# Fitting a minibinder to a YbjN domain protein

A tyrosine lies on a β-strand of the target, a YbjN domain-containing protein from Ferrimonas, with hydrophobic side chains nearby and acidic ones around the edges. A 65-residue minibinder covers this site with helix 1, helix 3 and a short C-terminal tail. Every structure and binding effect described here is computed, not measured.

Target sequence: MKRWHWLLPCTLACGAVAQADTLIDASEPDTLVTLLQTHGEAVMDRDAVGDPLIIGQFQGAYYTISFYGCIRGHSCQDLMFNAAWENNGIELATINQWNSNNRYGKAFFDDVGDPTIEMAVNLNWGVSRDNFMDTVEWWFASMQKFSQEIGY

Starting binder: ETIEEKLEKVQTLYNILEAILPDDDEDLIKFEDEADDAIENIDDEDEMLDFIHEKAKALIFKKRR

Predicted complex (target, then binder):
């Protein structure tokens, strides 16, 4: 007699399917490459110390992604996006104005004097796929804007 | 790493070079000639693909853009 009072709440709740987001981190470089390939060519490689390295391009400008916090070339925690151009007379004031006016991308002259933009991305403990793709879009926008501001 | 995976990586590096360099870039033309020579003259496919890979990568980093 009393069993049918307890059946009703579950029927409606059982119809909903919860979907968990897959987290993205730096321990799976091939996954990151696949996501980057939606915007342009990208390939996984290795740097001189055996850590993962991604080489890519977006709209005719190449960039790299270095991996940090690695254990013997694996289980990495963080990324550094990097792009650099040959110096054609860019002054330090231009670099300082970039850094003062932009939230994404740190600009500087590298060790051979070339204007460079970098963006550090912490992926420790994972991020949503949408968060990572939004970060990638910020990188491409910043890389393109910086390229234009330095005369490329 | 399989031959097929190496071939995919080499093709991707070449596509990057084509995207970042003009068609008449002298270093790009030299790379294309070196790749053609490697395909014709290096019998070991692993060695051939590794050679082309390293040449393509070196050219990308030479071209700072």
């Amino acid at each position: 007699m009393k069993r049918w009072h307890w059946l009703l709440p579950c029927t409606l709740a059982c119809g909903a399917v919860a979907q968990a987001d897959t987290l993205i981190d730096a321990s799976e470089p091939d996954t990151l490459v696949t996501l980057l390939q939606t915007h342009g060519e990208a390939v996984m490689d290795r740097d001189a110390v055996g850590d993962p390295l991604i080489i890519g391009q977006f709209q005719g400008a190449y960039y790299t992604i270095s991996f940090y916090g690695c254990i013997r070339g694996h289980s990495c925690q963080d990324l550094m996006f990097n792009a650099a151009w040959e110096n054609n007379g860019i002054e330090l004031a231009t670099i300082n104005q970039w850094n003062s006016n932009n939230r994404y991308g740190k600009a500087f002259f590298d060790d051979v004097g070339d204007p460079t933009i970098e963006m550090a991305v912490n992926l420790n403990w994972g991020v949503s796929r949408d968060n990572f793709m939004d970060t990638v879009e910020w990188w491409f926008a910043s890389m393109q804007k910086f390229s234009q501001e330095i005369g490329y | 790493e399989t031959i097929e995976e190496k071939l995919e990586k080499v093709q991707t590096l070449y596509n990057i070079l084509e995207a970042i360099l003009p068609d008449d870039d002298e270093d790009l033309i030299k790379f294309e000639d070196e790749a053609d020579d490697a395909i014709e003259n290096i019998d070991d496919e692993d060695e051939m693909l590794d050679f082309i890979h390293e040449k393509a990568k070196a050219l990308i980093f030479k071209k700072r853009r």

Each design edits the running best, initially the starting binder, and its edits carry forward only if predicted binding improves.

## Helices 1 and 3 against the strands

The first edit is Ile16→Val, in helix 1, where the binder's isoleucine touches the target's Glu41, Ile55, Gly56 and Gln57. In terms of predicted binding, this is a large step backward from the running best. Valine keeps only Gln57. One carbon shorter, it probably cannot reach across the patch that isoleucine covers.

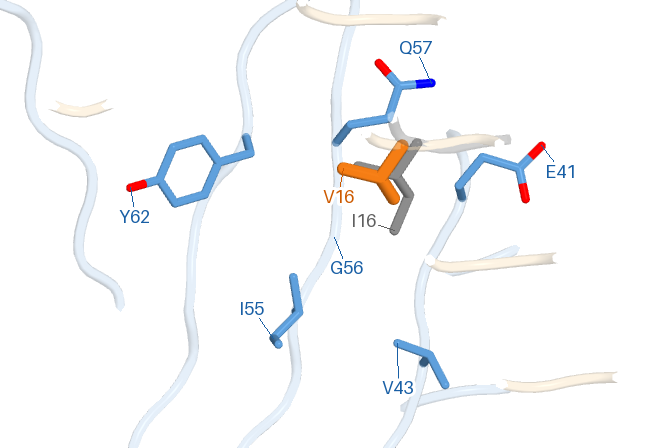
Ile16→Val near the target's Glu41, Ile55 and Gln57, with the old side chain gray, the new one orange and target residues blue. Throughout, dashed lines are the polar contacts of just the one model drawn; only those that persist from model to model count as bonds in the text.

Phe61→Tyr alters a helix 3 ring that rests against the target's Leu53, Ile55, Tyr62 and Thr64. One would expect this variant to bind much more weakly than the running best. The tyrosine only grazes Leu53, Ile55 and Tyr62, and contacts shift elsewhere too. Its hydroxyl may be hard to accommodate on this largely nonpolar surface.

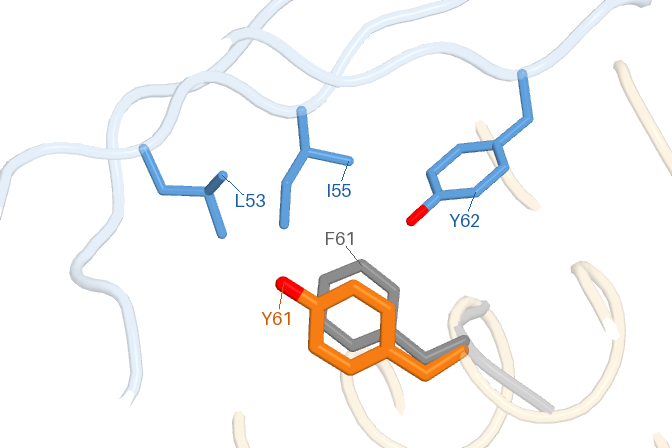
Phe61→Tyr beside the target's Leu53, Ile55 and Tyr62.

Leu13→Ala/Ile16→Leu changes adjacent turns of helix 1, where Leu13 meets the target's Val43 and Ile16 spans Glu41, Ile55, Gly56 and Gln57. The modelled complex seems far more loosely bound. The variant has no reliable predicted placement, so its contacts are unknown. Lost bulk at 13, altered branching at 16, or both could be responsible.

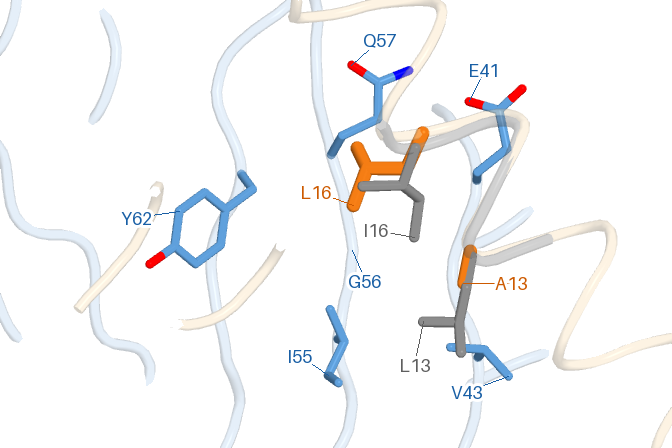
Leu13→Ala/Ile16→Leu laid onto the earlier pose, near the target's Val43, Ile55 and Gln57.

Ala19→Leu enlarges a helix 1 residue that touches only the target's Gln57. The predicted advantage goes to the running best, by a wide margin. Leucine still meets Gln57, and the binder's Leu13 even gains the target's Ile55, so the contacts do not explain the loss.

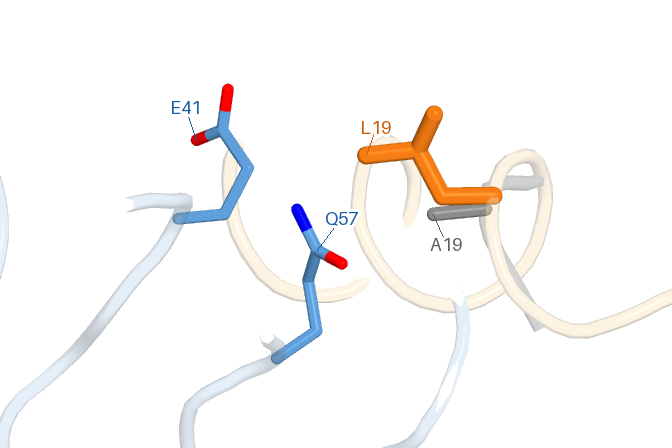
Ala19→Leu beside the target's Glu41 and Gln57.

## The tail and the patch around target Tyr62

Arg65→Pro replaces the binder's last residue, which lies against the target's Trp85 and hydrogen-bonds through its backbone to Ala84 and Trp85. Predicted affinity is similar to that of the running best, which stays in place. Proline keeps the Trp85 contact and makes backbone hydrogen bonds with the target's Glu86 and Tyr152 instead. The arginine side chain appears dispensable.

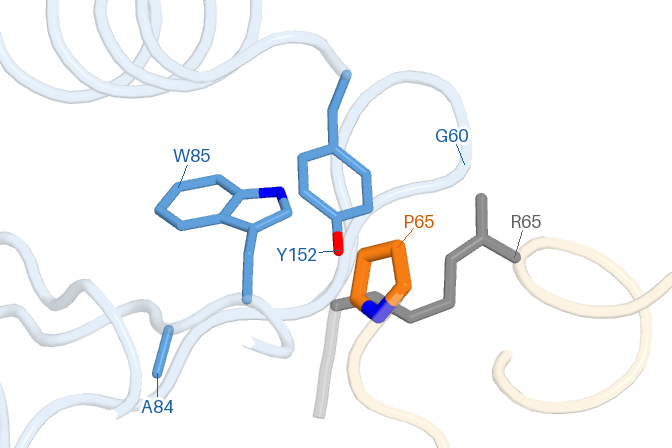
Arg65→Pro near the target's Ala84, Trp85 and Tyr152.

Phe61→Met puts a flexible chain in place of the ring that covers the target's Leu53, Ile55, Tyr62 and Thr64. For computed binding, this is a step backward. Methionine keeps all but Leu53, and the binder's Ile60 loses its backbone hydrogen bond to Tyr62. The smaller penalty than with tyrosine suggests that nonpolar character helps here, with phenylalanine's shape fitting best.

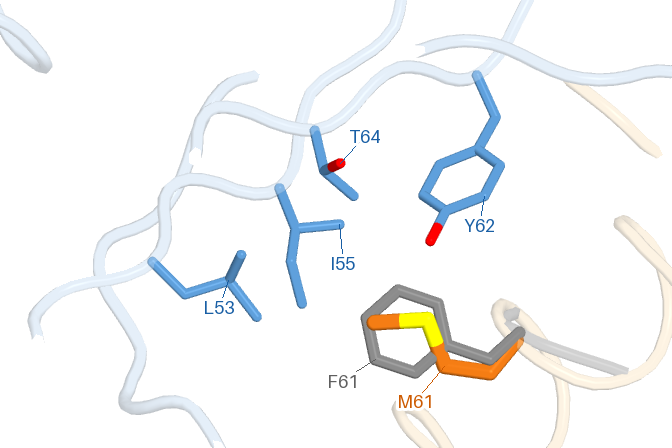
Phe61→Met among the target's Leu53, Ile55, Tyr62 and Thr64.

Thr12→Ile/Ile20→Val edits both ends of the helix 1 contact face. Thr12 touches the target's Glu41 and Val43, while Ile20 touches Gly60, Ala61 and Tyr62. One would expect the variant to bind more tightly, and it becomes the running best.

Ile12 contacts only Val43, a natural partner for a hydrophobic side chain, and Val20 keeps all of isoleucine's partners. The binder's Ile16 now reaches the target's Tyr62, although Phe61 loses that contact and Ile60 loses its hydrogen bond there. Helix 1 may be settling more snugly, but neither edit can be credited alone.

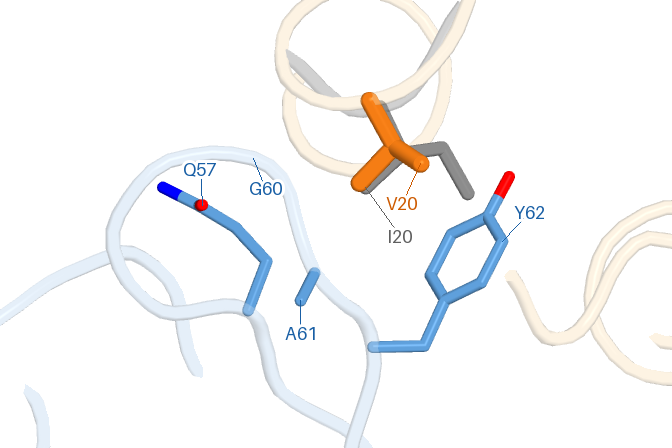
Ile20→Val beside the target's Gly60, Ala61 and Tyr62.

## The rim at target Asp45, Glu41 and Gln57

His53→Asp changes a helix 3 residue that hydrogen-bonds to the target's Asp45. The modelled complex seems more loosely bound. The hydrogen bond gives way to two negative charges close together, and this repulsion probably outweighs a new salt bridge from the binder's Lys9 to Asp45.

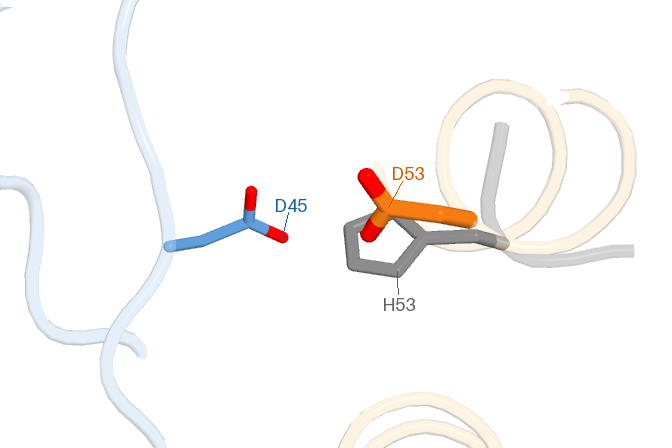
His53→Asp next to the target's Asp45.

Ala19→Ile/Lys57→Arg edits both helices. Ala19 touches the target's Gln57. The binder's Lys57 lies along the target's Asp45 and Ile55, forming a salt bridge with Asp45 and a hydrogen bond to the Arg46 backbone. Predicted binding strongly favors the running best. Arginine keeps both polar bonds but loses the close packing, while Ile19 adds contact with the target's Glu41. Since leucine at 19 is costly by itself, arginine cannot simply take the blame.

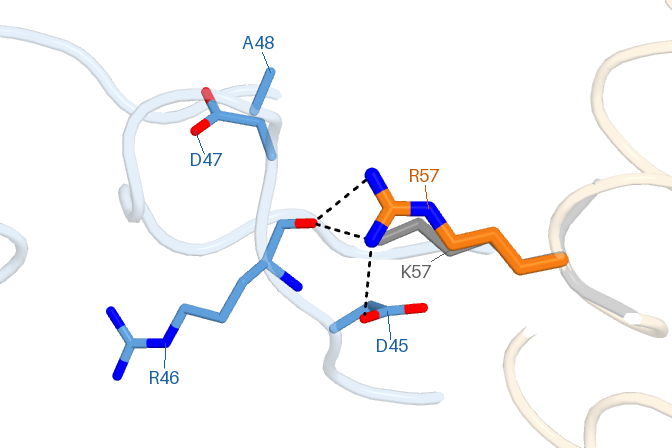
Lys57→Arg near the target's Asp45 and Arg46.

Ala19→Asp places a charge where alanine meets the target's Gln57. Computed affinity is lower than for the running best. Aspartate keeps Gln57 but sits near the target's similarly charged Glu41, and the binder's Val20 loses contact with the target's Ala61. Repulsion may contribute, but uncharged leucine costs more, so the position may simply prefer a small residue.

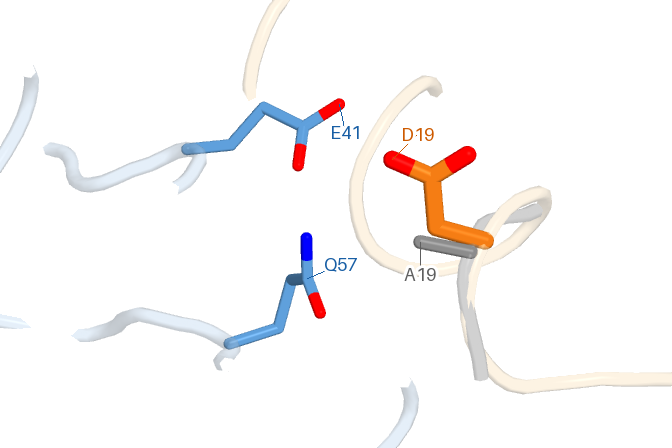
Ala19→Asp beside the target's Glu41 and Gln57.

## The helix faces and the adjoining tail

Val20→Asn makes a polar residue of the valine that touches the target's Gly60, Ala61 and Tyr62. In terms of predicted binding, it is a major setback. The model cannot place this binder with confidence. A plausible reason is that an amide pressed against this patch would give up water without finding good hydrogen-bond partners.

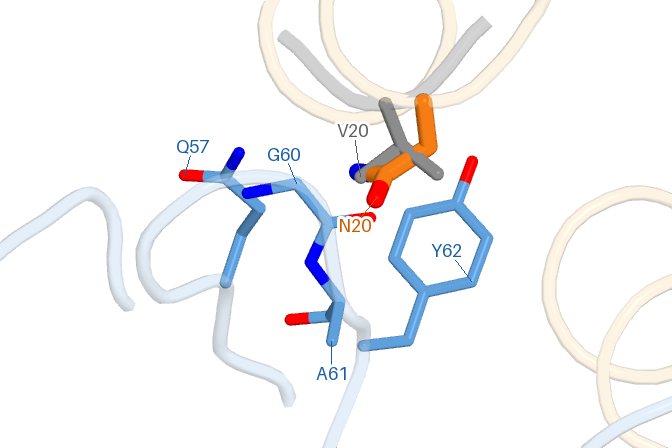
Val20→Asn near the target's Gly60, Ala61 and Tyr62.

Leu13→Ile/Phe61→Tyr alters two residues that share the target's Ile55 in the running best, with Leu13 also touching Val43 and Phe61 touching Thr64. One would expect much weaker binding. Ile13 keeps only Val43, Tyr61 just brushes the target's Leu53, and the binder's Lys57 also leaves Ile55. Tyrosine alone carries a large penalty in the starting binder, so the effect of Ile13 remains unresolved.

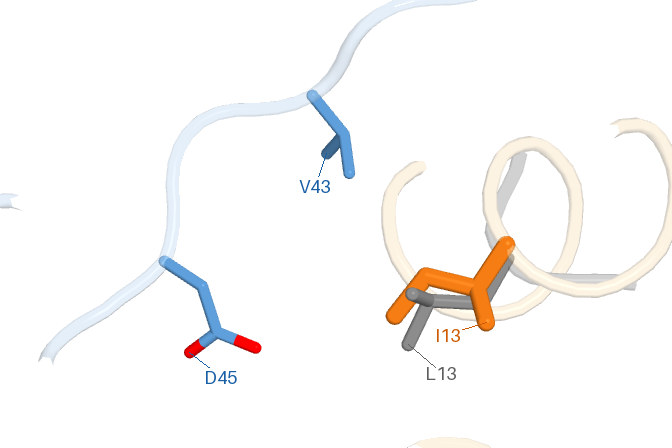
Leu13→Ile beside the target's Val43 and Asp45.

Arg64→Thr shortens a tail residue that, in the running best, hydrogen-bonds to the target's Asn82 and pairs backbone to backbone with Trp85. The modelled complex seems just as tightly bound, and the edit is not kept. Threonine trades those bonds for contact with the target's Tyr62. Either the exchange is even or neither arrangement contributes much.

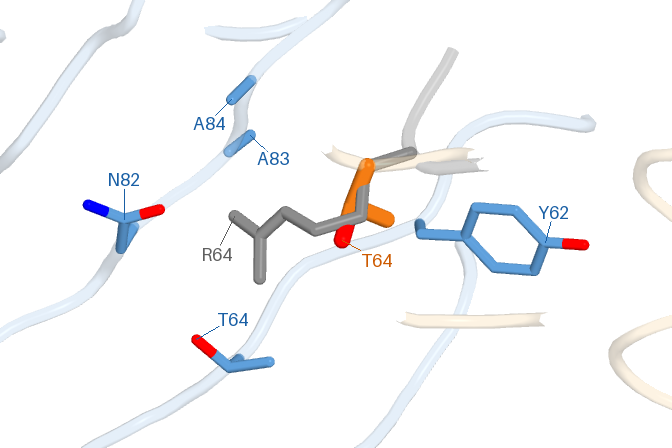
Arg64→Thr near the target's Tyr62, Asn82 and Ala84.

Val20→Phe/Phe61→Val swaps a small and a large hydrophobic residue. Val20 meets the target's Gly60, Ala61 and Tyr62, and Phe61 meets Ile55 and Thr64. The running best holds a large predicted advantage. No dependable bound arrangement emerges for the variant. A ring could crowd position 20 and valine could leave a gap at 61, but the two effects cannot be separated.

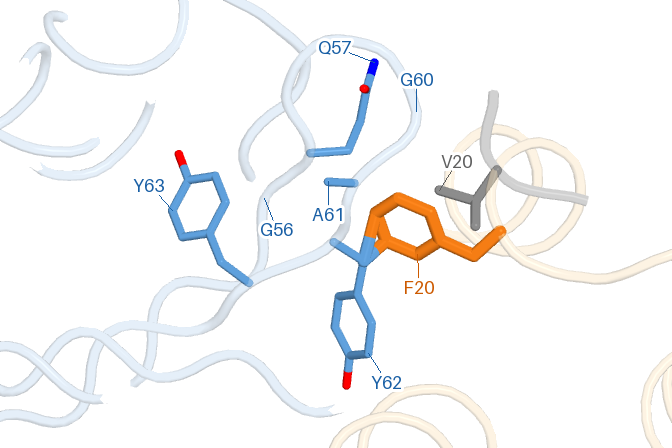
Val20→Phe near the target's Gly60, Ala61 and Tyr62.

Ala19→Pro/Lys57→Met replaces the alanine against the target's Gln57 and the lysine that touches Ile55 and bonds to Asp45 and Arg46. Predicted affinity is far lower. Methionine still lies along Asp45 and Ile55 but makes neither polar bond. Proline scarcely reaches Gln57 and, lacking a backbone NH, may distort helix 1. Either change could account for the drop.

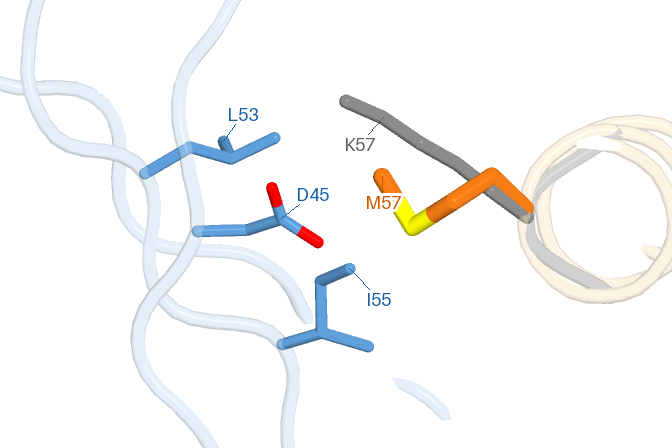
Lys57→Met beside the target's Asp45, Leu53 and Ile55.

## The tail near target Trp85

Ala19→Tyr/Arg65→Ser changes the alanine at the target's Gln57 and the terminal arginine, which now only skims the region around Trp85. For computed binding, this is a large step backward. Tyr19 touches the target's Gln57, Gln59 and Gly60, while Ser65 touches Ala61 and Trp85 and hydrogen-bonds to the backbones of Tyr62 and Ala84. However, the binder's Ile16 and Lys57 both lose the target's Ile55. Given the single edits at 19 and 65, tyrosine is the likelier cause, though it is not tested alone.

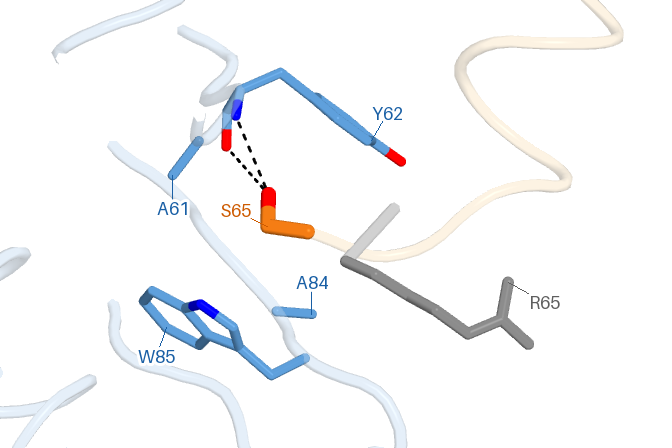
Arg65→Ser among the target's Ala61, Tyr62, Ala84 and Trp85.

Lys63→Tyr replaces a tail lysine that leans on the target's Tyr62. One would expect this variant to bind far more weakly. The new ring hardly meets Tyr62, and the binder's Lys57 loses the target's Ile55, although Phe61 gains Leu53. Removing a positive charge near an acidic surface may matter, but the contacts do not clearly explain so large a loss.

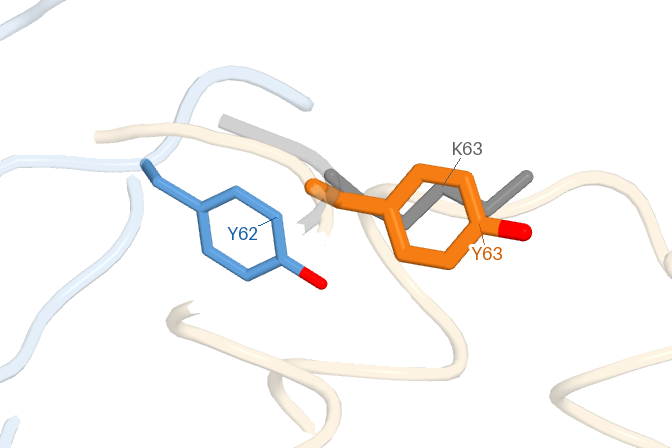
Lys63→Tyr next to the target's Tyr62.

Arg64→Gln substitutes a neutral amide for the arginine bonded to the target's Asn82 and the Trp85 backbone. The modelled complex seems more tightly bound, and this design becomes the running best.

Glutamine nestles against the target's Ala61, Tyr62 and Trp85, hydrogen-bonds to Trp85 and pairs its backbone with Glu86. The binder's Lys63 gains contact with the target's Ala84 and a salt bridge with Asp110, and Phe61 reaches Leu53. Threonine at 64 brings no gain, so removing arginine seems insufficient. Glutamine's reach and amide probably help seat the whole tail.

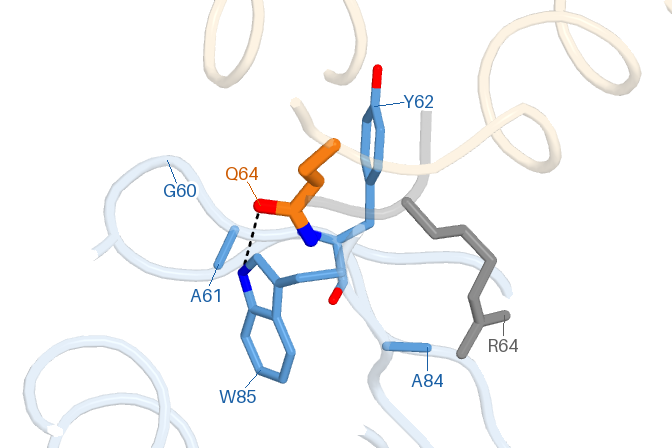
Arg64→Gln among the target's Ala61, Tyr62 and Trp85.

## What the target asks of a binder

The best design overall carries Thr12→Ile/Ile20→Val/Arg64→Gln and is predicted to bind better than the starting binder, with a confidently modelled interface.

Final binder: ETIEEKLEKVQILYNILEAVLPDDDEDLIKFEDEADDAIENIDDEDEMLDFIHEKAKALIFKKQR

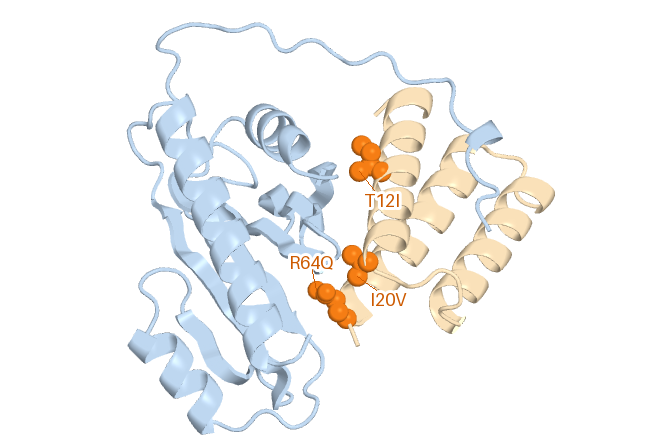
The final complex, with the target pale blue, the binder pale orange and side chains that differ from the start as orange spheres.

The predictions favor a closely fitted hydrophobic center over the target's Val43, Ile55 and Tyr62. On the binder, that means isoleucine at 16, phenylalanine at 61 and a compact nonpolar residue at 20, where valine does well together with Ile12. Leu13 and Ile60 complete this surface, although neither is tested alone. Position 19 does best as alanine.

Around the center, the predictions favor partners for the target's acids: His53 and Lys57 at Asp45, and Lys63, which in the final design forms salt bridges with Asp110 and Asp114. Glutamine suits position 64, beside the target's Trp85, while position 65 appears more forgiving.

The computed results argue against shortening Ile16, enlarging Ala19, adding polar groups at 20 or 61, putting tyrosine at 63, and placing acids near the target's Glu41 or Asp45. Extra contacts are no guarantee of improvement, especially when a design gains them at the edge while losing its hold on the target's Ile55.